# A nanobody against a bacterial DUF86 domain-containing protein

We begin with a nanobody resting on a largely helical patch of its target, a bacterial DUF86 domain-containing protein. Every structure and outcome here is a computed prediction, untested by experiment.

Here is the target: MTNLMLIEDKISSIKKYLKILERYKKLSRKEIEQNIDLRGAVERYLYLVTQATIDLAETIIAYKKFRKPTTYSENFDILKEETVISTDLTKNMIDMAGFRNIMTHDYDKLDYKKIYDVLKNKLTDIEKFVKSVSKYLSI

And here is the starting design: QVQLVESGGGLVQSGDSLRLSCTASGRSIRDLIMGWYRQAPGKRRELVADIFMGGVTLYADSVKGRFTISRDNTKDTVYLQMNSLKPEDTAVYYCNALDLETADEYWGKGTQVTVSS

The two are predicted to dock like this:
Amino acid sequence: MTNLMLIEDKISSIKKYLKILERYKKLSRKEIEQNIDLRGAVERYLYLVTQATIDLAETIIAYKKFRKPTTYSENFDILKEETVISTDLTKNMIDMAGFRNIMTHDYDKLDYKKIYDVLKNKLTDIEKFVKSVSKYLSI
Amino acid sequence: QVQLVESGGGLVQSGDSLRLSCTASGRSIRDLIMGWYRQAPGKRRELVADIFMGGVTLYADSVKGRFTISRDNTKDTVYLQMNSLKPEDTAVYYCNALDLETADEYWGKGTQVTVSS
Repeated sequence: MTNLMLIEDKISSIKKYLKILERYKKLSRKEIEQNIDLRGAVERYLYLVTQATIDLAETIIAYKKFRKPTTYSENFDILKEETVISTDLTKNMIDMAGFRNIMTHDYDKLDYKKIYDVLKNKLTDIEKFVKSVSKYLSI
Repeated sequence: QVQLVESGGGLVQSGDSLRLSCTASGRSIRDLIMGWYRQAPGKRRELVADIFMGGVTLYADSVKGRFTISRDNTKDTVYLQMNSLKPEDTAVYYCNALDLETADEYWGKGTQVTVSS
């Protein structure tokens, strides 16, 4: 699989995960939080979409041979430096990487209000990221 | 692959009821989010109802209290009971399935519902 094909596969995955999350977005926080199956699904797809977004950034950096990141959040700083994404979007994407890290390492610190806020209000940042990188790569 | 086949559409009068069915083949609907969408002439396709795993349901505001979505996992069938039909409910109704394992989405070919005044 070529590096460009890998980028396109990651974009496709992100779009699919966002489509799944859009189904859950219309539910109230209480409806999701009080149902173990819904809660599990929302958390799973929030993890998958945030991980795929980081993977996309890493793949672009490797494809374009940009400087090598040392942390997940540094991927987005590198893309800002190369003018792939704006300063404002970079800040939002670094926040998203932080959210993904809490989900995997410090889950006990993650209150459900934050999970729901990401579901309702922050997925558009991922959409903007995909749009910006697609424009940059002319895909 | 999942194939979805809708049935139960037709011509009815305002105030009537209809029950739509959507039967899936190729895999169990147990692991799918199932839903109904509709598209009226000149309008965008819109969500009518979703039913999630575990039985939680979601309805469009325009159909709340009149329509009921249900599922029978043993028959791999989802239903839409449509009561108190109005002319504005006239549309092609599409069954939809979303596979949480693969993120694949499947659509039926649709069934026409026409409500005369």

Numbering runs sequentially along each chain, without an antibody scheme. Keep your eye on target Arg23. The binder's Asp50 and Glu105 form salt bridges with it, Tyr37 and Asn96 offer hydrogen bonds, and Ile33, Phe52 and Leu98 close around it. To one side, the binder's CDR2 loop covers target Tyr24, Leu27 and Leu38. To the other, CDR3 meets target Lys16, Lys19, Ile20 and Tyr45. This is our first running best.

## 1. L98A, L100V, A103V

With L98A, L100V and A103V, all in CDR3, computed binding goes down sharply. The original residues all lean on target Ile20, and binder Leu98 also meets target Arg23. Shortening both leucines may leave a gap in this hydrophobic cover. That is an inference, since the design cannot be placed reliably on the target. We keep the start.

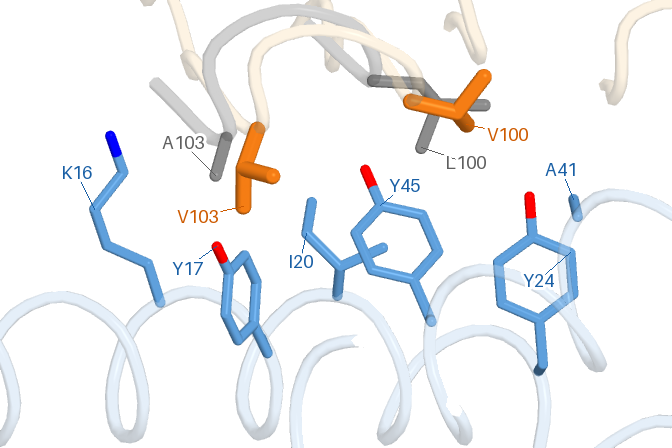
A103V and L100V near target Lys16, Ile20 and Tyr45, with old side chains gray, new ones orange and target residues blue. Dashes in these pictures mark polar contacts in a single prediction; the discussion ignores those that don't recur across predictions.

## 2. D50R, V56I, A103G

Combining D50R, V56I and A103G is predicted to be very harmful. In CDR2, Asp50 pairs with target Arg23 and Val56 touches target Asn35 and Leu38; CDR3's Ala103 sits against target Lys16 and Ile20. The new contacts are uncertain, but arginine would bring a positive charge toward target Arg23, so repulsion is a reasonable suspect.

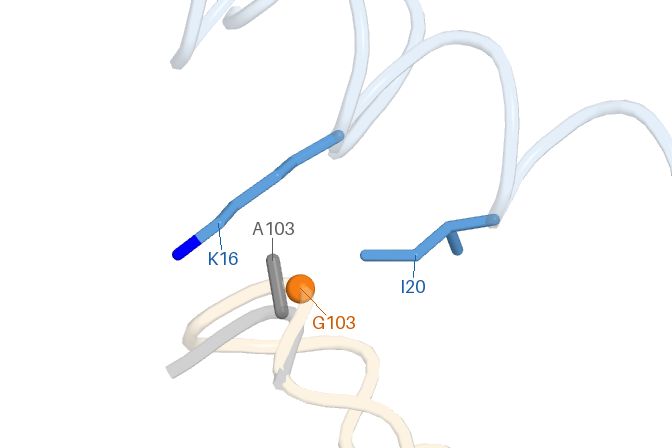
A103G, overlaid on the earlier pose beside target Lys16 and Ile20.

## 3. I33D, G54L, N96A

Next come I33D, G54L and N96A, and computed binding goes far down. No dependable pose emerges. CDR1's Ile33 rests against target Arg23 and Tyr24, where aspartate might pay a price for burying its charge. Alanine cannot make the side-chain hydrogen bond that binder Asn96 offers target Arg23, and leucine adds bulk where binder Gly54 only grazes target Asp37.

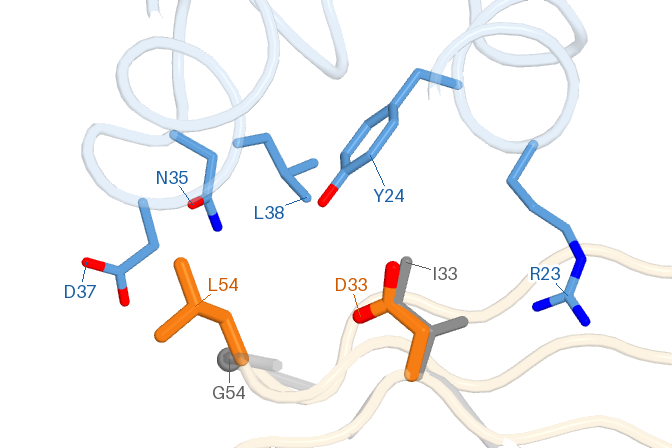
I33D and G54L on the earlier pose, near target Arg23, Tyr24 and Asp37.

## 4. D50Y, G54A, L98P

The design carrying D50Y, G54A and L98P sends computed binding steeply down. Without a trustworthy structure, we reason from the old contacts. Tyrosine gives up binder Asp50's salt bridge to target Arg23, while proline could distort CDR3 where Leu98 covers target Ile20 and Arg23. We cannot separate either from the methyl group added at binder position 54.

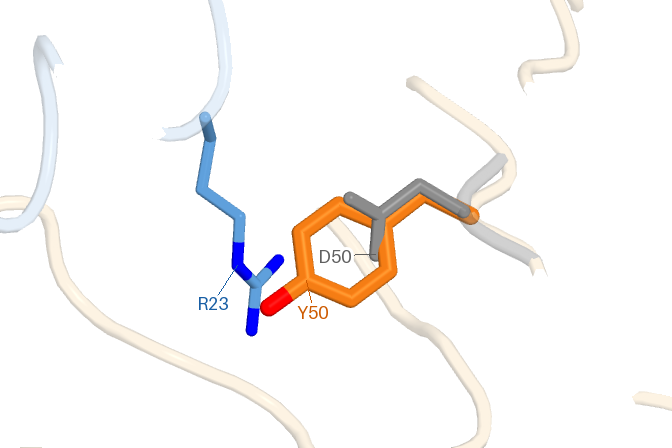
D50Y, superimposed on the earlier pose next to target Arg23.

## 5. L58Y, N96M, L100F

Together, L58Y, N96M and L100F are predicted to be strongly harmful. Aromatic rings replace the binder leucines that meet target Lys26 and Ile20, and methionine removes the polar group that bonds to target Arg23. Crowding or the missing hydrogen bond could be responsible, though the new arrangement is unresolved.

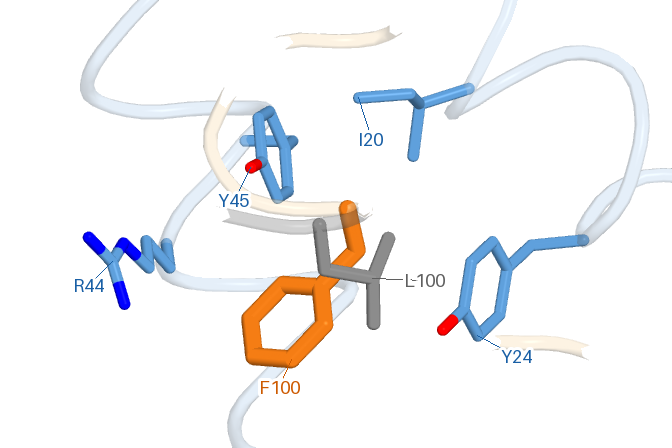
L100F among target Ile20, Tyr24, Arg44 and Tyr45.

## 6. F52E, V56Y, L58V

Now take F52E, V56Y and L58V in CDR2: computed binding goes down a long way. Binder Phe52 nestles among target Arg23, Tyr24, Leu27 and Leu38, a largely greasy setting that probably suits glutamate poorly. The other mutations add bulk near target Leu38 and trim it near target Lys26. No convincing complex results, and the start remains the running best.

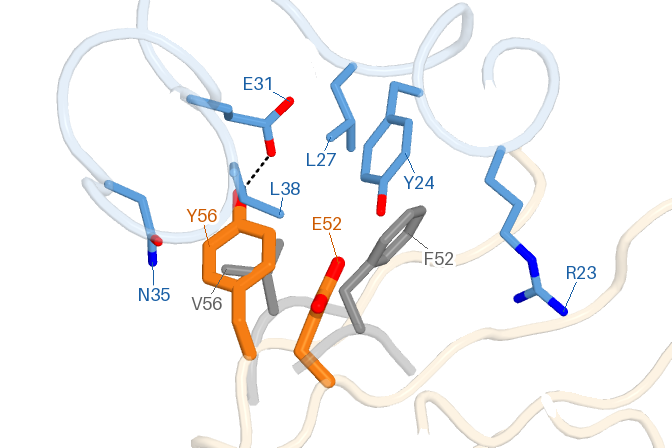
F52E and V56Y with target Arg23, Tyr24, Leu27, Asn35 and Leu38.

## 7. F52Y, L98I, L100K

The set F52Y, L98I and L100K is predicted to be helpful. Binder Tyr52 keeps the old ring's contacts and adds a hydrogen bond to the backbone of target Arg23. Binder Ile98 still covers target Ile20 and Arg23. Binder Lys100 leaves target Ile20 but makes backbone hydrogen bonds with target Arg44 as well as Tyr45.

Elsewhere, binder Ile33 reaches target Ile20, and binder Glu101 and Ala103 engage target Arg44 and Tyr45 respectively, although binder Glu105 loses its salt bridge to target Arg23. Adding hydrogen bonds while preserving the hydrophobic cover plausibly explains the gain. All three mutations enter the running best.

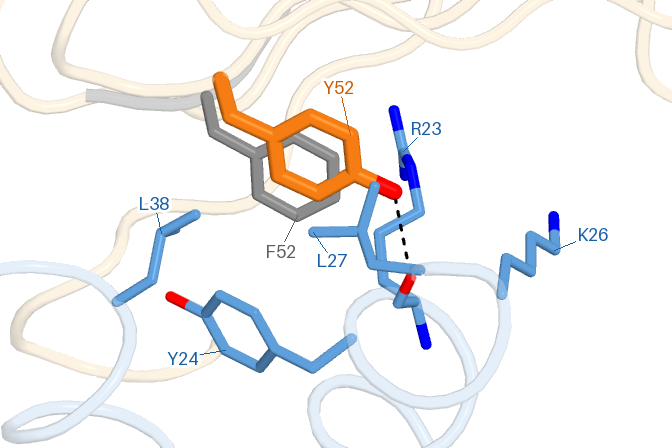
F52Y surrounded by target Arg23, Tyr24, Leu27 and Leu38.

## 8. I33L, A103G

Add I33L and A103G, and computed binding goes up. In CDR1, Leu33 lets go of target Ile20, stays against target Arg23 and Tyr24, and gains a backbone hydrogen bond to that arginine. In CDR3, Gly103 merely brushes the surface, giving up alanine's hold on target Lys16, Ile20 and Tyr45. The bonds to target Arg44 disappear too, while binder Ile98 picks up target Lys19.

With so much lost, the contacts do not readily explain the improvement. We carry both mutations forward.

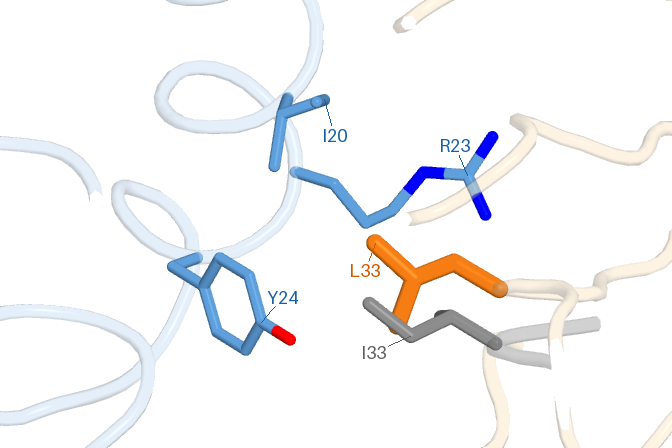
I33L beside target Ile20, Arg23 and Tyr24.

## 9. M53P, G54E, V56A

Remodelling CDR2 with M53P, G54E and V56A is predicted to be helpful. In the running best, binder Met53 lies against target Asp37 and Leu38, while binder Gly54 hardly reaches target Asn35. The new proline makes no lasting contact, but the glutamate takes over methionine's partners. It also rests on target Tyr24, hydrogen bonds to it, and forms a backbone hydrogen bond with target Asn35.

Binder position 56 shifts from target Leu38 to Leu27, and binder Lys100 now bonds to target Tyr24 and leans on target Tyr45. Perhaps proline and the smaller alanine let the loop present its glutamate to the tyrosine hydroxyl. This design becomes the running best.

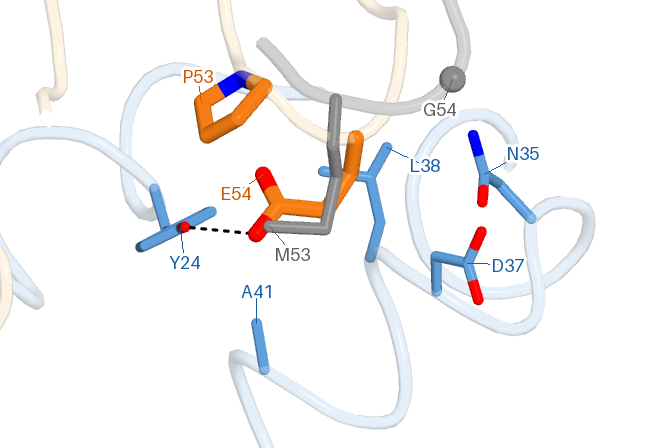
G54E and M53P near target Tyr24, Asn35, Asp37 and Leu38.

## 10. L33Y, E54M

With L33Y and E54M, computed binding goes down heavily. Tyrosine may be too large for binder Leu33's place against target Arg23 and Tyr24, and methionine lacks the carboxylate with which binder Glu54 can accept a hydrogen bond from target Tyr24. The pose is too uncertain to tell us more, and we keep neither mutation.

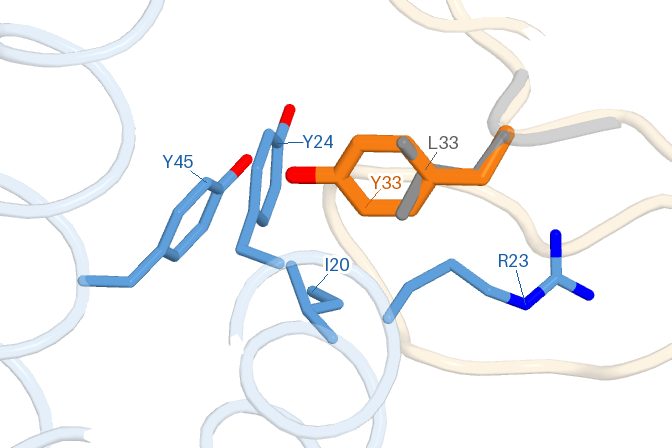
L33Y, placed on the earlier pose near target Ile20, Arg23 and Tyr24.

## 11. E54G, A56D, G103A

The combination E54G, A56D and G103A is predicted to be highly harmful. Glycine strips away the binder side chain spanning target Tyr24, Asp37 and Leu38, and aspartate would put a charge beside hydrophobic target Leu27. Binder position 103 regains its original alanine near target Lys16 and Ile20. Any of these could contribute, as we have no reliable view of the new contacts.

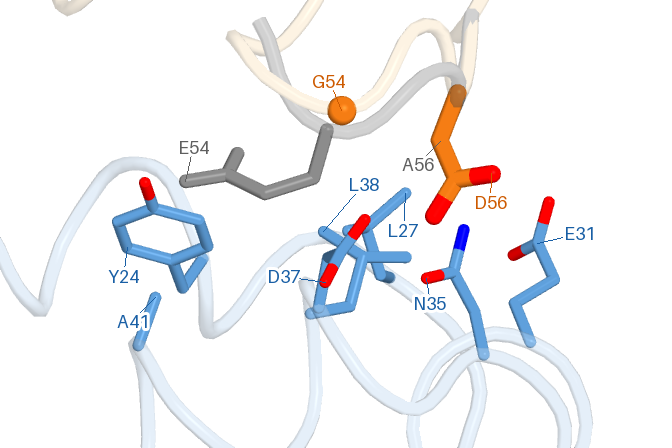
E54G and A56D on the earlier pose, with target Tyr24, Leu27, Asp37 and Leu38.

## 12. G35A, D50W, I98K

Introduce G35A, D50W and I98K, and computed binding goes far down. Binder Asp50 by now bridges to both target Arg23 and Lys26, which tryptophan cannot do. Lysine at binder position 98 would face the like charges of target Lys19 and Arg23, and alanine takes up room where CDR1's Gly35 skims that arginine. An electrostatic mismatch seems likely, though the binder's placement is unclear.

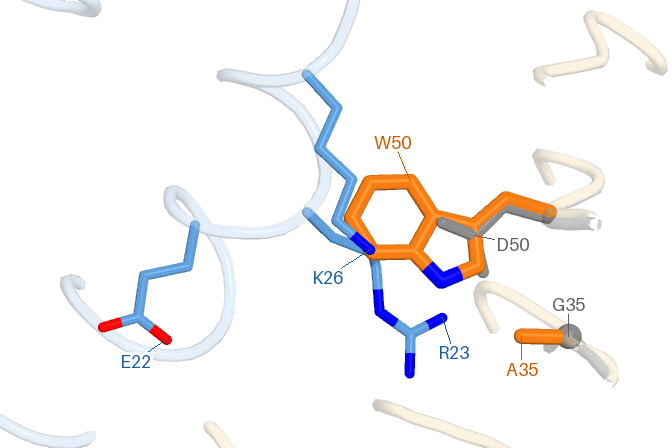
D50W and G35A, overlaid on the earlier pose by target Glu22, Arg23 and Lys26.

## 13. Y52E, I98E

The pair Y52E and I98E is predicted to be very harmful. You might expect acids to suit target Lys19 and Arg23. But binder Ile98 lies against those residues, whose side chains have long hydrocarbon stems, and binder Tyr52 covers target Arg23, Tyr24 and Leu27. No credible pose remains, suggesting that opposite charge is a poor substitute for this packing.

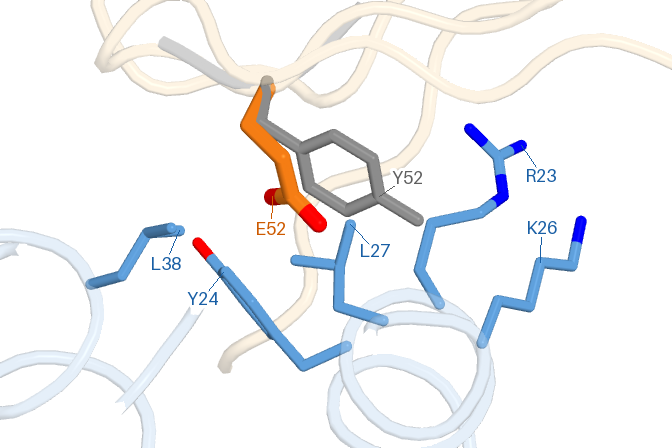
Y52E on the earlier pose, among target Arg23, Tyr24 and Leu27.

## 14. Y52W, N96Y, K100V

Under Y52W, N96Y and K100V, computed binding goes down sharply. Each mutation replaces a hydrogen-bonding residue: binder Tyr52 and Asn96 bond to target Arg23, and binder Lys100 to target Tyr24. The larger rings may crowd the arginine, and valine has no polar tip, but the new contacts cannot be read with confidence.

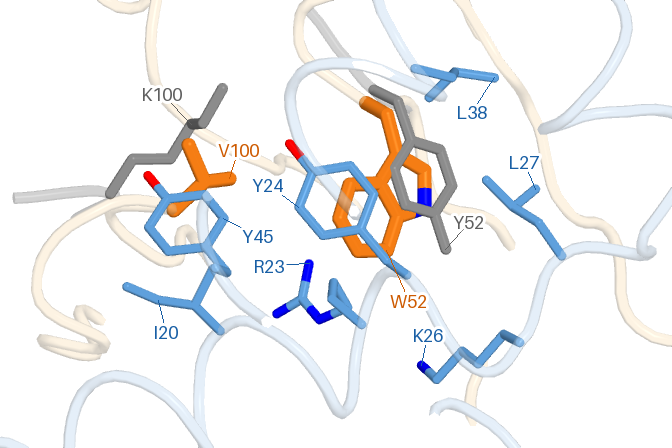
Y52W and K100V, superimposed on the earlier pose with target Arg23, Tyr24 and Tyr45.

## 15. E54M, A56L

Making E54M and A56L in CDR2 is predicted to be strongly harmful. Methionine again forfeits glutamate's hydrogen bond to target Tyr24, while leucine may overfill alanine's spot against target Leu27. This design has no well-defined pose either. Every design that replaces binder Glu54 fares much worse, though none changes it alone. The running best stands.

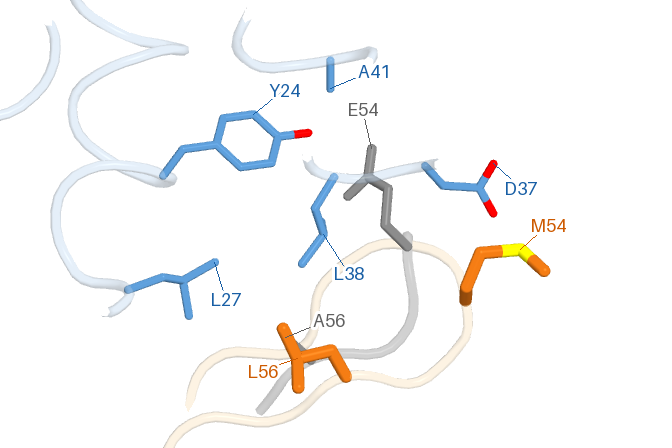
E54M and A56L near target Tyr24, Leu27, Asp37 and Leu38.

## What this target wants

The overall best is design 9, with computed binding far above the start. It carries I33L, F52Y, M53P, G54E, V56A, L98I, L100K and A103G, and its interface is predicted with confidence.

Here is its sequence: QVQLVESGGGLVQSGDSLRLSCTASGRSIRDLLMGWYRQAPGKRRELVADIYPEGATLYADSVKGRFTISRDNTKDTVYLQMNSLKPEDTAVYYCNAIDKETGDEYWGKGTQVTVSS

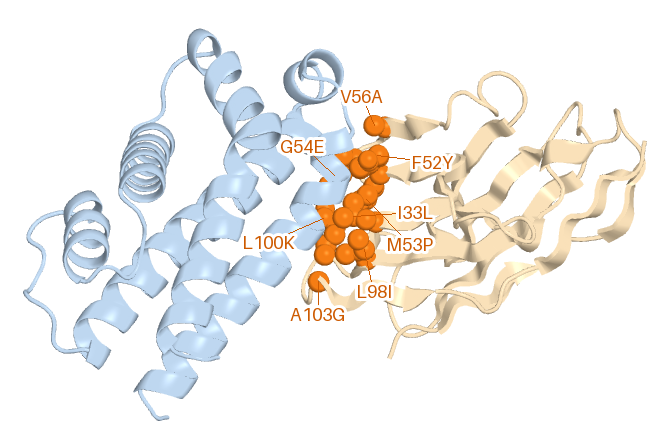
The whole final complex, with the target pale blue, the binder pale orange and side chains that differ from the start as orange spheres.

Because the mutations always come in groups, our lessons about single positions are inferences. The predictions favor enclosing target Arg23 with mixed chemistry from the binder: aspartate at 50 for the salt bridge, asparagine at 96 for a hydrogen bond, leucine or isoleucine at 33 and 98 for packing, and tyrosine at 52 to both pack and bond.

Around that core, they favor binder Glu54 and Lys100 as polar partners for target Tyr24, with small residues at binder positions 56 and 103. Binder Glu105 pairs with target Lys19, while target Lys26 is held by the binder's Asp50, Leu58 and framework Tyr37.

They disfavor designs that remove the binder's acids at 50 or 54, replace its Asn96, shorten position 98, or put charge at 33, 52, 56 or 98. Extra bulk at 33, 52 or 56 also looks risky. Although this patch is rich in positive charge, the predictions favor acids where they have a specific partner, and snug, uncharged side chains in between.